A glutamate in the target's C-terminal loop is the most distinctive residue of this site, an acidic side chain next to a surface of valines, arginines and a lysine. The target is an RNA-binding S4 domain-containing protein from a Rhodobiaceae bacterium, and the binder is an antibody Fv. Nobody measured binding here: all structures and effects come from computational prediction.

Target: MLTTTDALAETISAQRVDLWLWHARFAPTRTRASAFVREGRVRINKVKAKRASALVRIGDVITFASPRDVRVIRVEAISDRRLGAPAAAELYTEVGESIPQHN

Starting Fv: VH: QVQLVQSGAEVKKPGSSVKVSCKASGYTSDFDLINWVRQAPGQGLEWMGRVLPLFDVTDYAEKFKKRVTITADKSTSTAYMELSSLRSEDTAVYYCARRDIEYDEEEYWGQGTLVTVSS VL: EIVLTQSPDFQSVTPKEKVTITCSANSAVNNVYWYQQKPDQSPKLWVHGTSNLASGVPSRFSGSGSGTDFTLTINSLEAEDAATYYCHHRSRSPLTFGGGTKVEIK

Folding the sequences together gives this model.
């Protein structure tokens, strides 16, 4: 029998990448997160996300090229809302180092 | 399995430039992160910089920033490191190292290129 | 710049004895990576993510630590383990190495 916590985890099994990026605070707004996808800045498991509606699931690896840096992160959890910074950091882990975008 | 082959040893005069190549054979991808590391004779390892061809991003150690250029040619699977204004203290073995940015368990190193700067 | 200080610089150790190499950072790092280098050879990734052995690395090796203090341990030294070991971080640029620890068979 599933516990209440297990049932909630099963309810949120996949999420649009634009929503996830916004909820995890990789973008300041959902509109900006969607734009990042359309600009070709987002890959899910090495595959370029063609649409902002592309789904991410727990365990997926996202490569994200923000204006400041390139991030490689693994999805650890999915939230139904945008979180504050400490909680947002719990939605992912860094797979590798961030790479600054400068010179 | 990936193999990295670097260009041959070079002897250079102070003030000149050197460009070392690093060609990958076998499976490679745009997700490869390529680092350049040097080692002076009898000394430790010194990180110089890196390139991520996927997004055309470079990052240099401040010590080398004004003298080093790191590039990659995706079509030939070859990375390059150019160091200008050479000095005797730049005498070292120069290594390229390559790994998948999404996978930190495995890393491939070139055989090294000895650059000797003789005054 | 994050500076990694390795200790000791050099160890001469009797076979089958334990080797401990420390790596101390002047500010916190996410992870440390260990490399083995033998004379006239390229470095080889030995431990990744602080504690995970690279492919083909014998189980007598282990890595541990967090924050600023990290350790590479060889439980029972074998002849083929004689090499120089470097710690390395990738937390922020520049991606520096420790000064190295040379391990010899006594």
């Amino acid at each position: 029998m599933l516990t209440t916590t297990d049932a909630l985890a099963e309810t949120i099994s996949a999420q649009r990448v634009d929503l996830w990026l916004w909820h995890a605070r990789f973008a300041p707004t959902r509109t900006r997160a969607s734009a990042f996808v359309r600009e070709g800045r987002v890959r899910i498991n090495k595959v370029k996300a063609k649409r902002a509606s592309a789904l991410v699931r727990i365990g997926d690896v996202i490569t994200f090229a923000s204006p400041r840096d390139v991030r490689v992160i693994r999805v650890e959890a999915i939230s139904d809302r945008r979180l504050g910074a400490p909680a947002a950091a719990e939605l992912y882990t860094e797979v590798g180092e961030s790479i600054p975008q400068h010179n | 399995q990936v193999q990295l082959v670097q260009s041959g040893a070079e002897v250079k005069k102070p003030g000149s430039s050197v460009k070392v190549s690093c060609k990958a054979s076998g499976y490679t991808s745009d997700f490869d992160l390529i680092n350049w590391v040097r080692q002076a004779p009898g000394q430790g390892l010194e990180w110089m910089g890196r390139v991520l061809p996927l997004f055309d991003v470079t990052d240099y150690a401040e010590k080398f920033k004004k003298r080093v250029t790191i590039t990659a040619d995706k079509s030939t699977s070859t990375a390059y490191m150019e160091l200008s204004s050479l000095r005797s203290e730049d005498t070292a073995v120069y290594y390229c190292a390559r790994r998948d940015i999404e996978y930190d368990e495995e890393e491939y190193w070139g055989q090294g290129t000895l650059v000797t700067v003789s005054s | 710049e994050i500076v990694l200080t390795q200790s000791p610089d050099f160890q001469s150790v009797t076979p089958k004895e334990k080797v401990t190499i420390t790596c101390s950072a002047n500010s916190a790092v996410n992870n440390v990576y260990w490399y083995q280098q033998k004379p006239d050879q390229s470095p080889k990734l030995w431990v990744h993510g602080t504690s995970n052995l690279a492919s083909g690395v014998p189980s007598r090796f282990s890595g541990s630590g967090s924050g600023t203090d990290f350790t590479l341990t060889i439980n029972s030294l074998e002849a083929e383990d004689a090499a120089t070991y470097y710690c390395h971080h990738r937390s922020r640029s520049p991606l520096t190495f420790g000064g190295g620890t040379k391990v010899e068979i006594k």

HC and LC mark the antibody's heavy and light chains, each numbered sequentially. Every mutant is built on, and compared with, the best design so far, which I call the incumbent.

## Glycine at HC 99

We start with glycine in place of HC Arg99, a CDR-H3 residue that forms a salt bridge with target Glu97. For this mutant, the predicted strength of binding shrinks. No reliable pose emerges, but glycine cannot pair with a carboxylate, so the missing salt bridge is a likely cause.

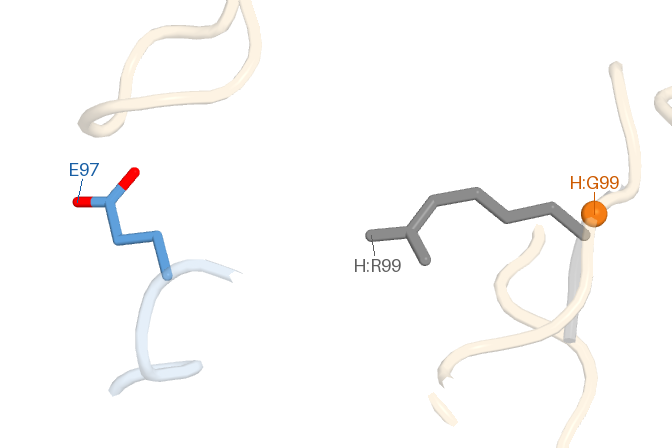
Glycine in place of HC Arg99 near target Glu97, with the old side chain gray, the new one orange and the target's residues blue. In every panel, a dashed line is a polar contact in that particular model; a bond that most other predictions lack is treated as absent in the text.

## Phenylalanine at HC 57

HC Val57, in CDR-H2, rests against target Gln101. With phenylalanine in its place, modelled binding is sharply reduced. The complex is too uncertain to read contacts from, though a rigid ring may need more room than the target's loop leaves.

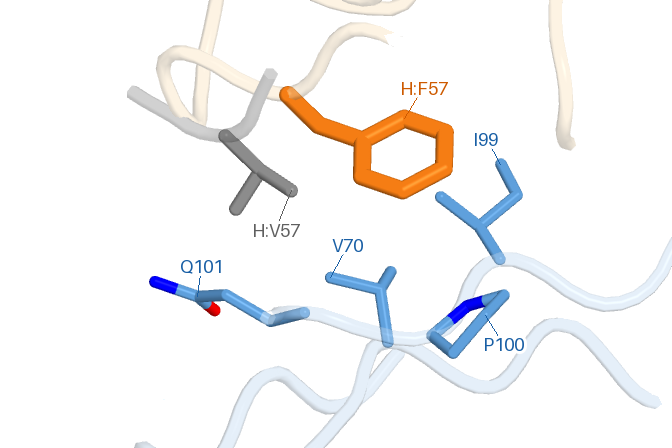
Phenylalanine in place of HC Val57, with target Val70, Ile99, Pro100 and Gln101.

## Threonine at HC 101

Next is threonine in place of HC Ile101, which lies against target Val72 from CDR-H3. The computed effect on binding is strongly detrimental, and the placement of the Fv becomes uncertain. Threonine is shorter and more polar, so it probably covers that hydrophobic strand residue poorly.

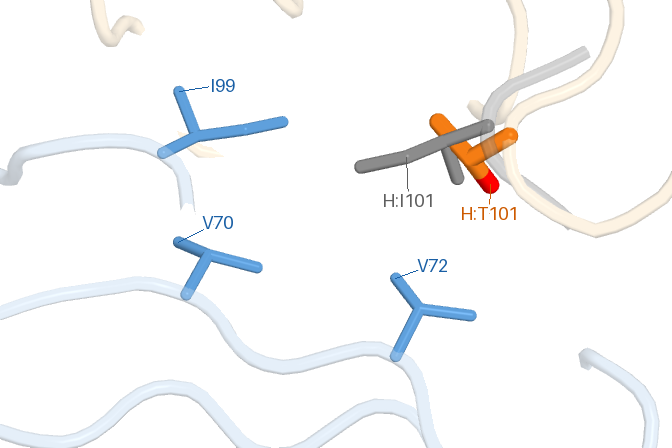
Threonine in place of HC Ile101, with target Val70, Val72 and Ile99.

## Lysine at HC 50, glutamine at HC 101

This mutant has lysine in place of HC Arg50 and glutamine in place of HC Ile101. The CDR-H2 arginine pairs with target Glu97 and leans on target Ile99, while the isoleucine covers target Val72. Together, the replacements badly undermine the predicted interaction, leaving no trustworthy pose. The blame cannot be divided, although the result fits a need for a nonpolar side chain at HC 101.

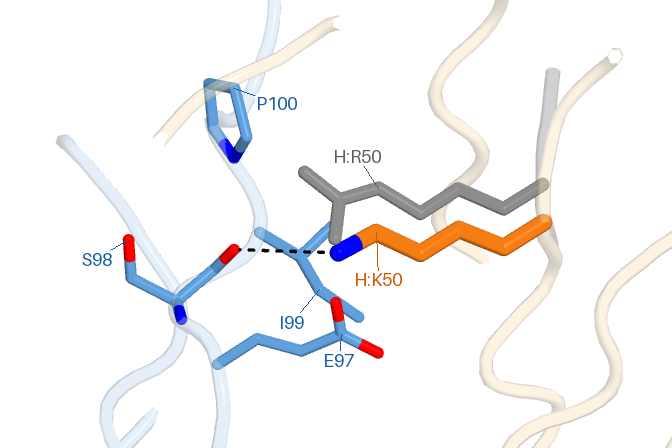
Lysine in place of HC Arg50, with target Glu97, Ser98, Ile99 and Pro100.

## Aspartate at HC 103

Now take aspartate in place of HC Tyr103, a CDR-H3 residue with no consistent target contact. The expected strength of binding grows, and this mutant becomes the incumbent. The aspartate only brushes target Val95, which hardly explains the gain. Its negative charge may suit the basic residues of the site.

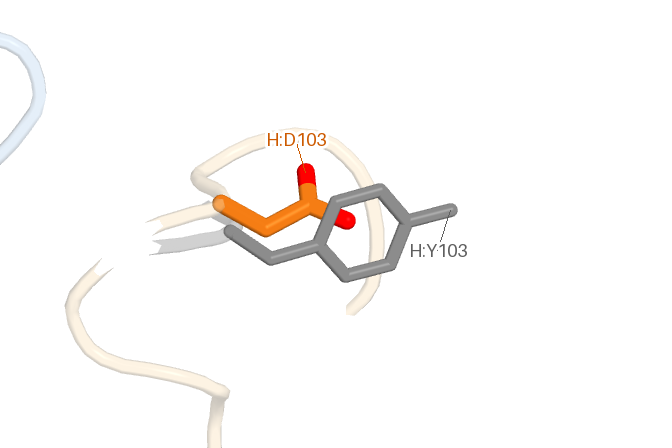
Aspartate in place of HC Tyr103, with no target residue near enough to draw.

## Tyrosine at HC 57

Here we have tyrosine in place of HC Val57, the neighbor of target Gln101. Predicted binding is reduced. The ring does settle against target Ile99 and Pro100, but HC Arg50 loses its contact with Ile99, and HC Leu54 comes away from target Arg43. As with phenylalanine, I suspect that the extra bulk disturbs the fit of CDR-H2.

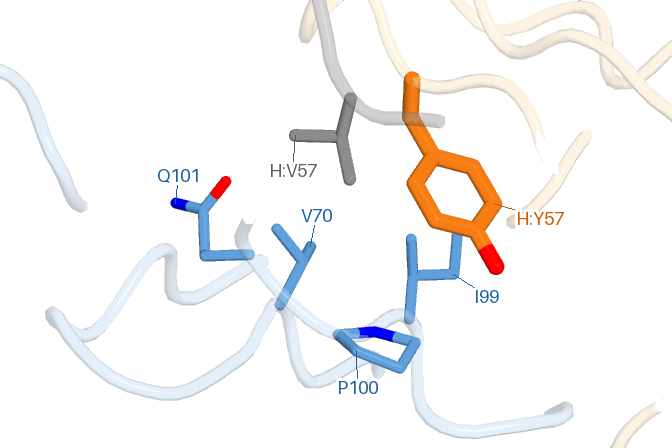
Tyrosine in place of HC Val57, with target Val70, Ile99, Pro100 and Gln101.

## Threonine at HC 57

The same contact with target Gln101 is tested by threonine in place of HC Val57. The modelled effect is favorable, so the threonine joins Asp103 in the incumbent. It hydrogen-bonds to Gln101 and also touches target Val70 and Ile99. Nearby, HC Phe55 trades target Thr63 for Arg41, and HC Ile101 reaches Ile99. Threonine keeps valine's compact branched shape while adding a hydroxyl, which plausibly suits a tight, partly polar spot.

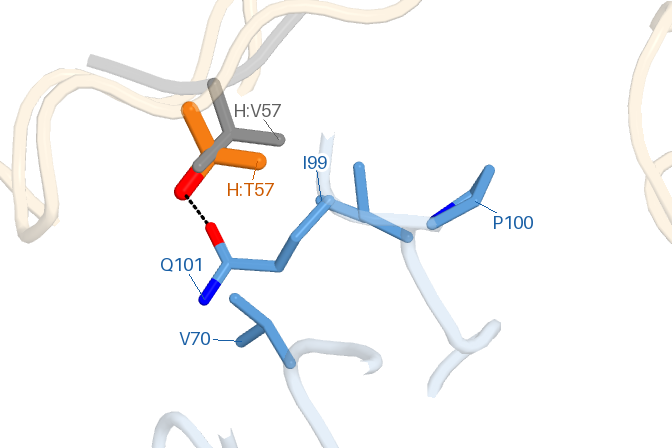
Threonine in place of HC Val57, with target Val70, Ile99, Pro100 and Gln101.

## Threonine at HC 33, valine at HC 102

This mutant combines threonine in place of HC Leu33 with valine in place of HC Glu102. In the incumbent, the CDR-H1 leucine only grazes target Glu97 and Ile99. The CDR-H3 glutamate lies against target Lys46, Val61 and Val72 and hydrogen-bonds to Thr63. With this pair, the computed interaction is reinforced, and both are carried forward.

HC Thr33 stays at the margin, and HC Val102 keeps the Lys46 contact. HC Leu52 gains target Val70, HC Phe55 takes over from HC Leu54 at target Arg43, and HC Arg99 presses against target Glu97, while HC Ile101 lets go of target Ile99. Removing a carboxylate from beside the target's valines may help, but neither replacement is tested alone.

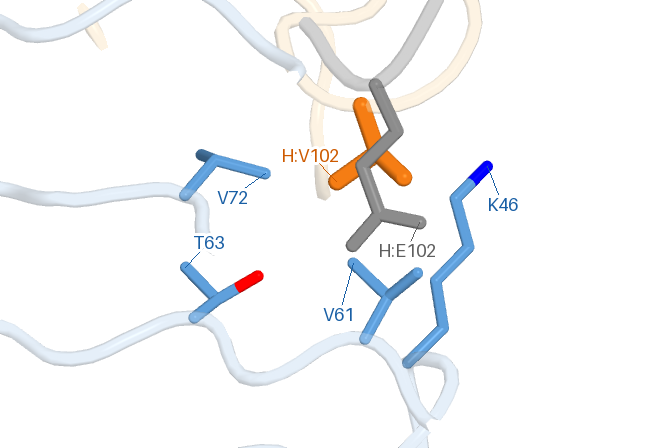
Valine in place of HC Glu102, with target Lys46, Val61, Thr63 and Val72.

## Arginine at LC 30, glutamate at LC 92

On the light chain, we get arginine in place of LC Asn30 (CDR-L1) and glutamate in place of LC Arg92 (CDR-L3). Neither original residue touches the target consistently. For this mutant, the predicted strength of binding grows, making it the new incumbent.

LC Arg30 reaches target Glu94 and hydrogen-bonds to the backbone of target Gly96, while LC Glu92 makes no lasting contact. A long, positive side chain suits this acidic stretch, so the arginine is the more obvious explanation, although the gain belongs to the pair.

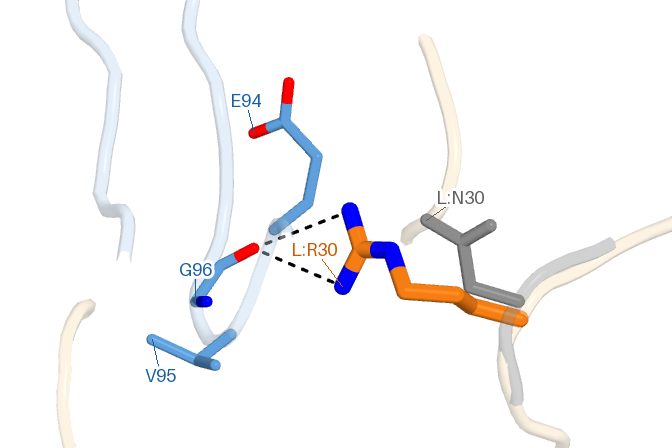
Arginine in place of LC Asn30, with target Glu94, Val95 and Gly96.

## Histidine at HC 31

HC Phe31, in CDR-H1, lies across target Arg43, Lys46 and Thr63. With histidine in its place, modelled binding is about unchanged, and the incumbent stays. The smaller ring still meets Arg43 and Lys46, though not Thr63. HC Asp30 gains a salt bridge with Arg43 as HC Phe55 loses touch with it. Either flat ring seems able to rest on these long side chains, and the other changes may cancel out.

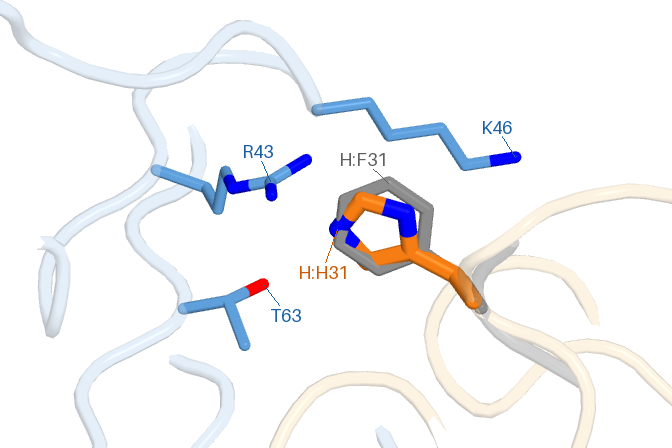
Histidine in place of HC Phe31, with target Arg43, Lys46 and Thr63.

## Isoleucine at HC 31, aspartate at HC 50

Next come isoleucine in place of HC Phe31 and aspartate in place of HC Arg50. The ring covers target Arg43, Lys46 and Thr63. The arginine pairs with target Glu97, hydrogen-bonds to the Ser98 backbone and touches Ile99. The predicted effect is severely detrimental, and no dependable pose results. Putting a negative charge opposite Glu97 is the likely problem, but losing the ring could also contribute.

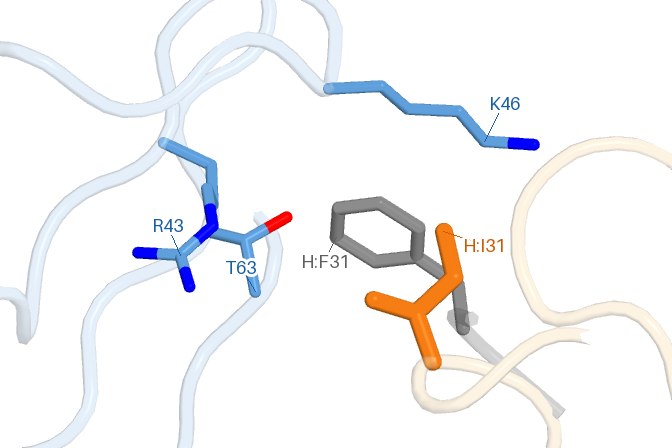
Isoleucine in place of HC Phe31, overlaid on the earlier design's pose, with target Arg43, Lys46 and Thr63.

## Glycine at HC 99, arginine at LC 95

This mutant has glycine in place of HC Arg99, the salt-bridge partner of target Glu97, and arginine in place of LC Leu95, which skims that same glutamate from CDR-L3. Due to these replacements, the modelled interaction is greatly weakened.

LC Arg95 does form a salt bridge with Glu97, but the glycine contributes no stable contact. HC Ile101 also loses Glu97, HC Thr57 loses target Ile99, and LC Arg30 loses its hydrogen bond to target Gly96. Given the earlier glycine result, it appears that a charge supplied from this other position cannot stand in for HC Arg99.

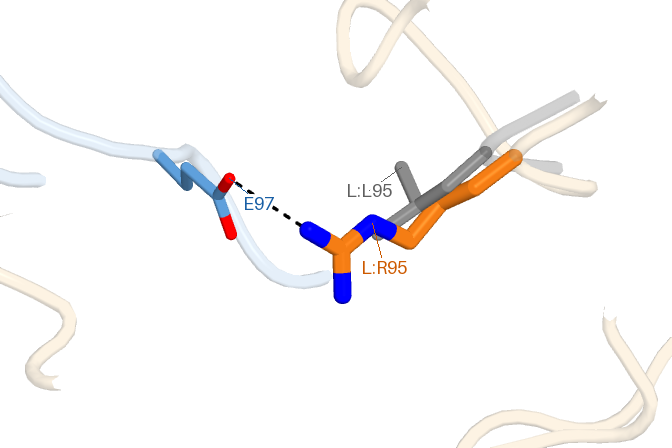
Arginine in place of LC Leu95, with target Glu97.

## Lysine at HC 50

Here lysine in place of HC Arg50 is tested alone, at the position contacting target Glu97, Ser98 and Ile99. The computed strength of binding shrinks. Lysine reproduces the salt bridge, the backbone hydrogen bond and the packing, so the direct contacts do not explain the drop.

The surroundings change, however. HC Asp59 loses target Ile99, HC Arg99 no longer packs against target Glu97, and HC Val102 loses the contact it has with target Val72 in the incumbent, though HC Phe55 gains target Thr63. Arginine's broad guanidinium may organize the neighborhood better than an amine does.

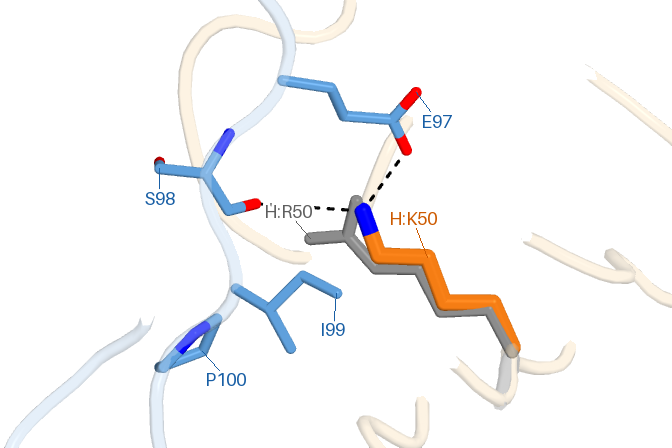
Lysine in place of HC Arg50, with target Glu97, Ser98, Ile99 and Pro100.

## Tryptophan at HC 50

With tryptophan in place of HC Arg50, the partner of target Glu97, Ser98 and Ile99, expected binding is much reduced. The indole lies against Glu97 and Ile99 but supplies neither the salt bridge nor the Ser98 hydrogen bond. HC Asp59, HC Arg99 and HC Phe55 change as they do with lysine, and LC Ser93 loses target Pro100. Since lysine costs less, positive charge probably matters here more than surface coverage.

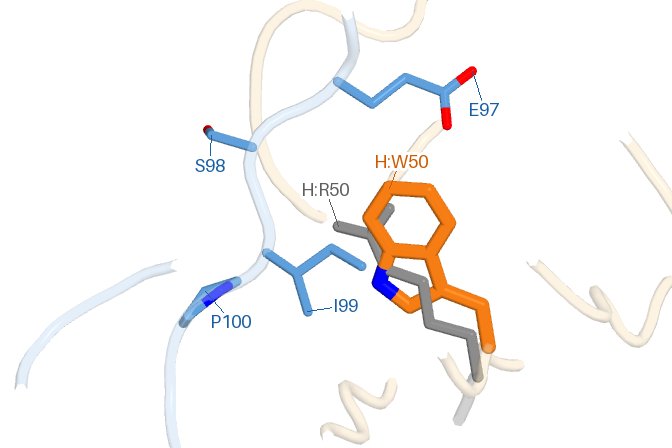
Tryptophan in place of HC Arg50, with target Glu97, Ser98, Ile99 and Pro100.

## Threonine at HC 29, aspartate at HC 102

This mutant carries threonine in place of HC Ser29, which grazes target Lys46 from CDR-H1, and aspartate in place of HC Val102, which rests on target Lys46 and Val72. The predicted effect is strongly detrimental.

The pose shifts, with HC Thr29 brushing target Arg43 and HC Asp102 pairing with Arg43 and hydrogen-bonding to target Thr63. HC Asp30 finds target Lys48, HC Phe31 leaves target Lys46 for Arg41 and Ala65, and HC Phe55 loses target Arg43 and Val70. The new polar contacts seem to come at the expense of established packing. Glutamate was workable at HC 102, so aspartate's shorter reach may matter as well as its charge, and the threonine's share is unknown.

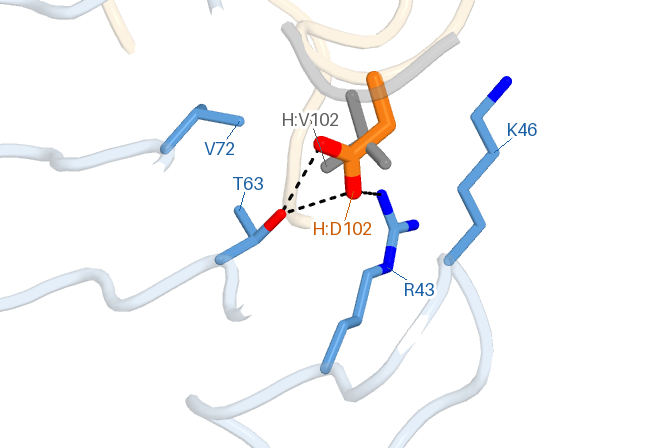
Aspartate in place of HC Val102, with the old binder overlaid on the new pose and target Arg43, Lys46, Thr63 and Val72 drawn.

## What the target wants

The best design is the incumbent carrying HC Thr33, Thr57, Val102 and Asp103 with LC Arg30 and Glu92. It is predicted to bind far better than the starting Fv, with a confidently modelled interface.

Final Fv: VH: QVQLVQSGAEVKKPGSSVKVSCKASGYTSDFDTINWVRQAPGQGLEWMGRVLPLFDTTDYAEKFKKRVTITADKSTSTAYMELSSLRSEDTAVYYCARRDIVDDEEEYWGQGTLVTVSS VL: EIVLTQSPDFQSVTPKEKVTITCSANSAVRNVYWYQQKPDQSPKLWVHGTSNLASGVPSRFSGSGSGTDFTLTINSLEAEDAATYYCHHRSESPLTFGGGTKVEIK

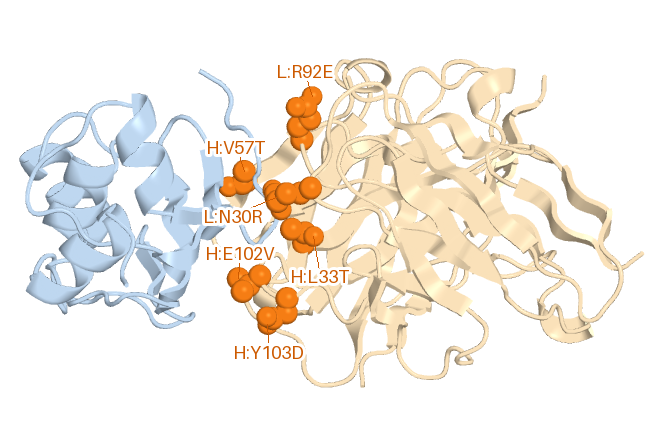
The whole final complex, with the target pale blue, the binder pale orange and side chains that differ from the start as orange spheres.

The predictions favor surrounding target Glu97 with arginines. HC Arg50 and Arg99 lose ground in every mutant that replaces them, and LC Arg90 also forms a salt bridge there in the final model. LC Arg30 extends the interface toward target Glu94 and Gly96.

On the strands, they favor nonpolar side chains: HC Ile101 and Val102 over target Val72, and HC Leu52 and Phe55 over target Val70. HC 31 accepts either phenylalanine or histidine against target Arg43 and Lys46, and HC Asp100 and Asp103 both pair with Lys46 in the final model. HC 57, beside target Ile99 and Gln101, does best with a compact threonine.

The predictions argue against aromatic rings at HC 57, polar residues at HC 101, and trading away the arginines at HC 50 and 99. They also discourage judging a mutant by a new salt bridge alone, since one can appear while the packing around it is lost.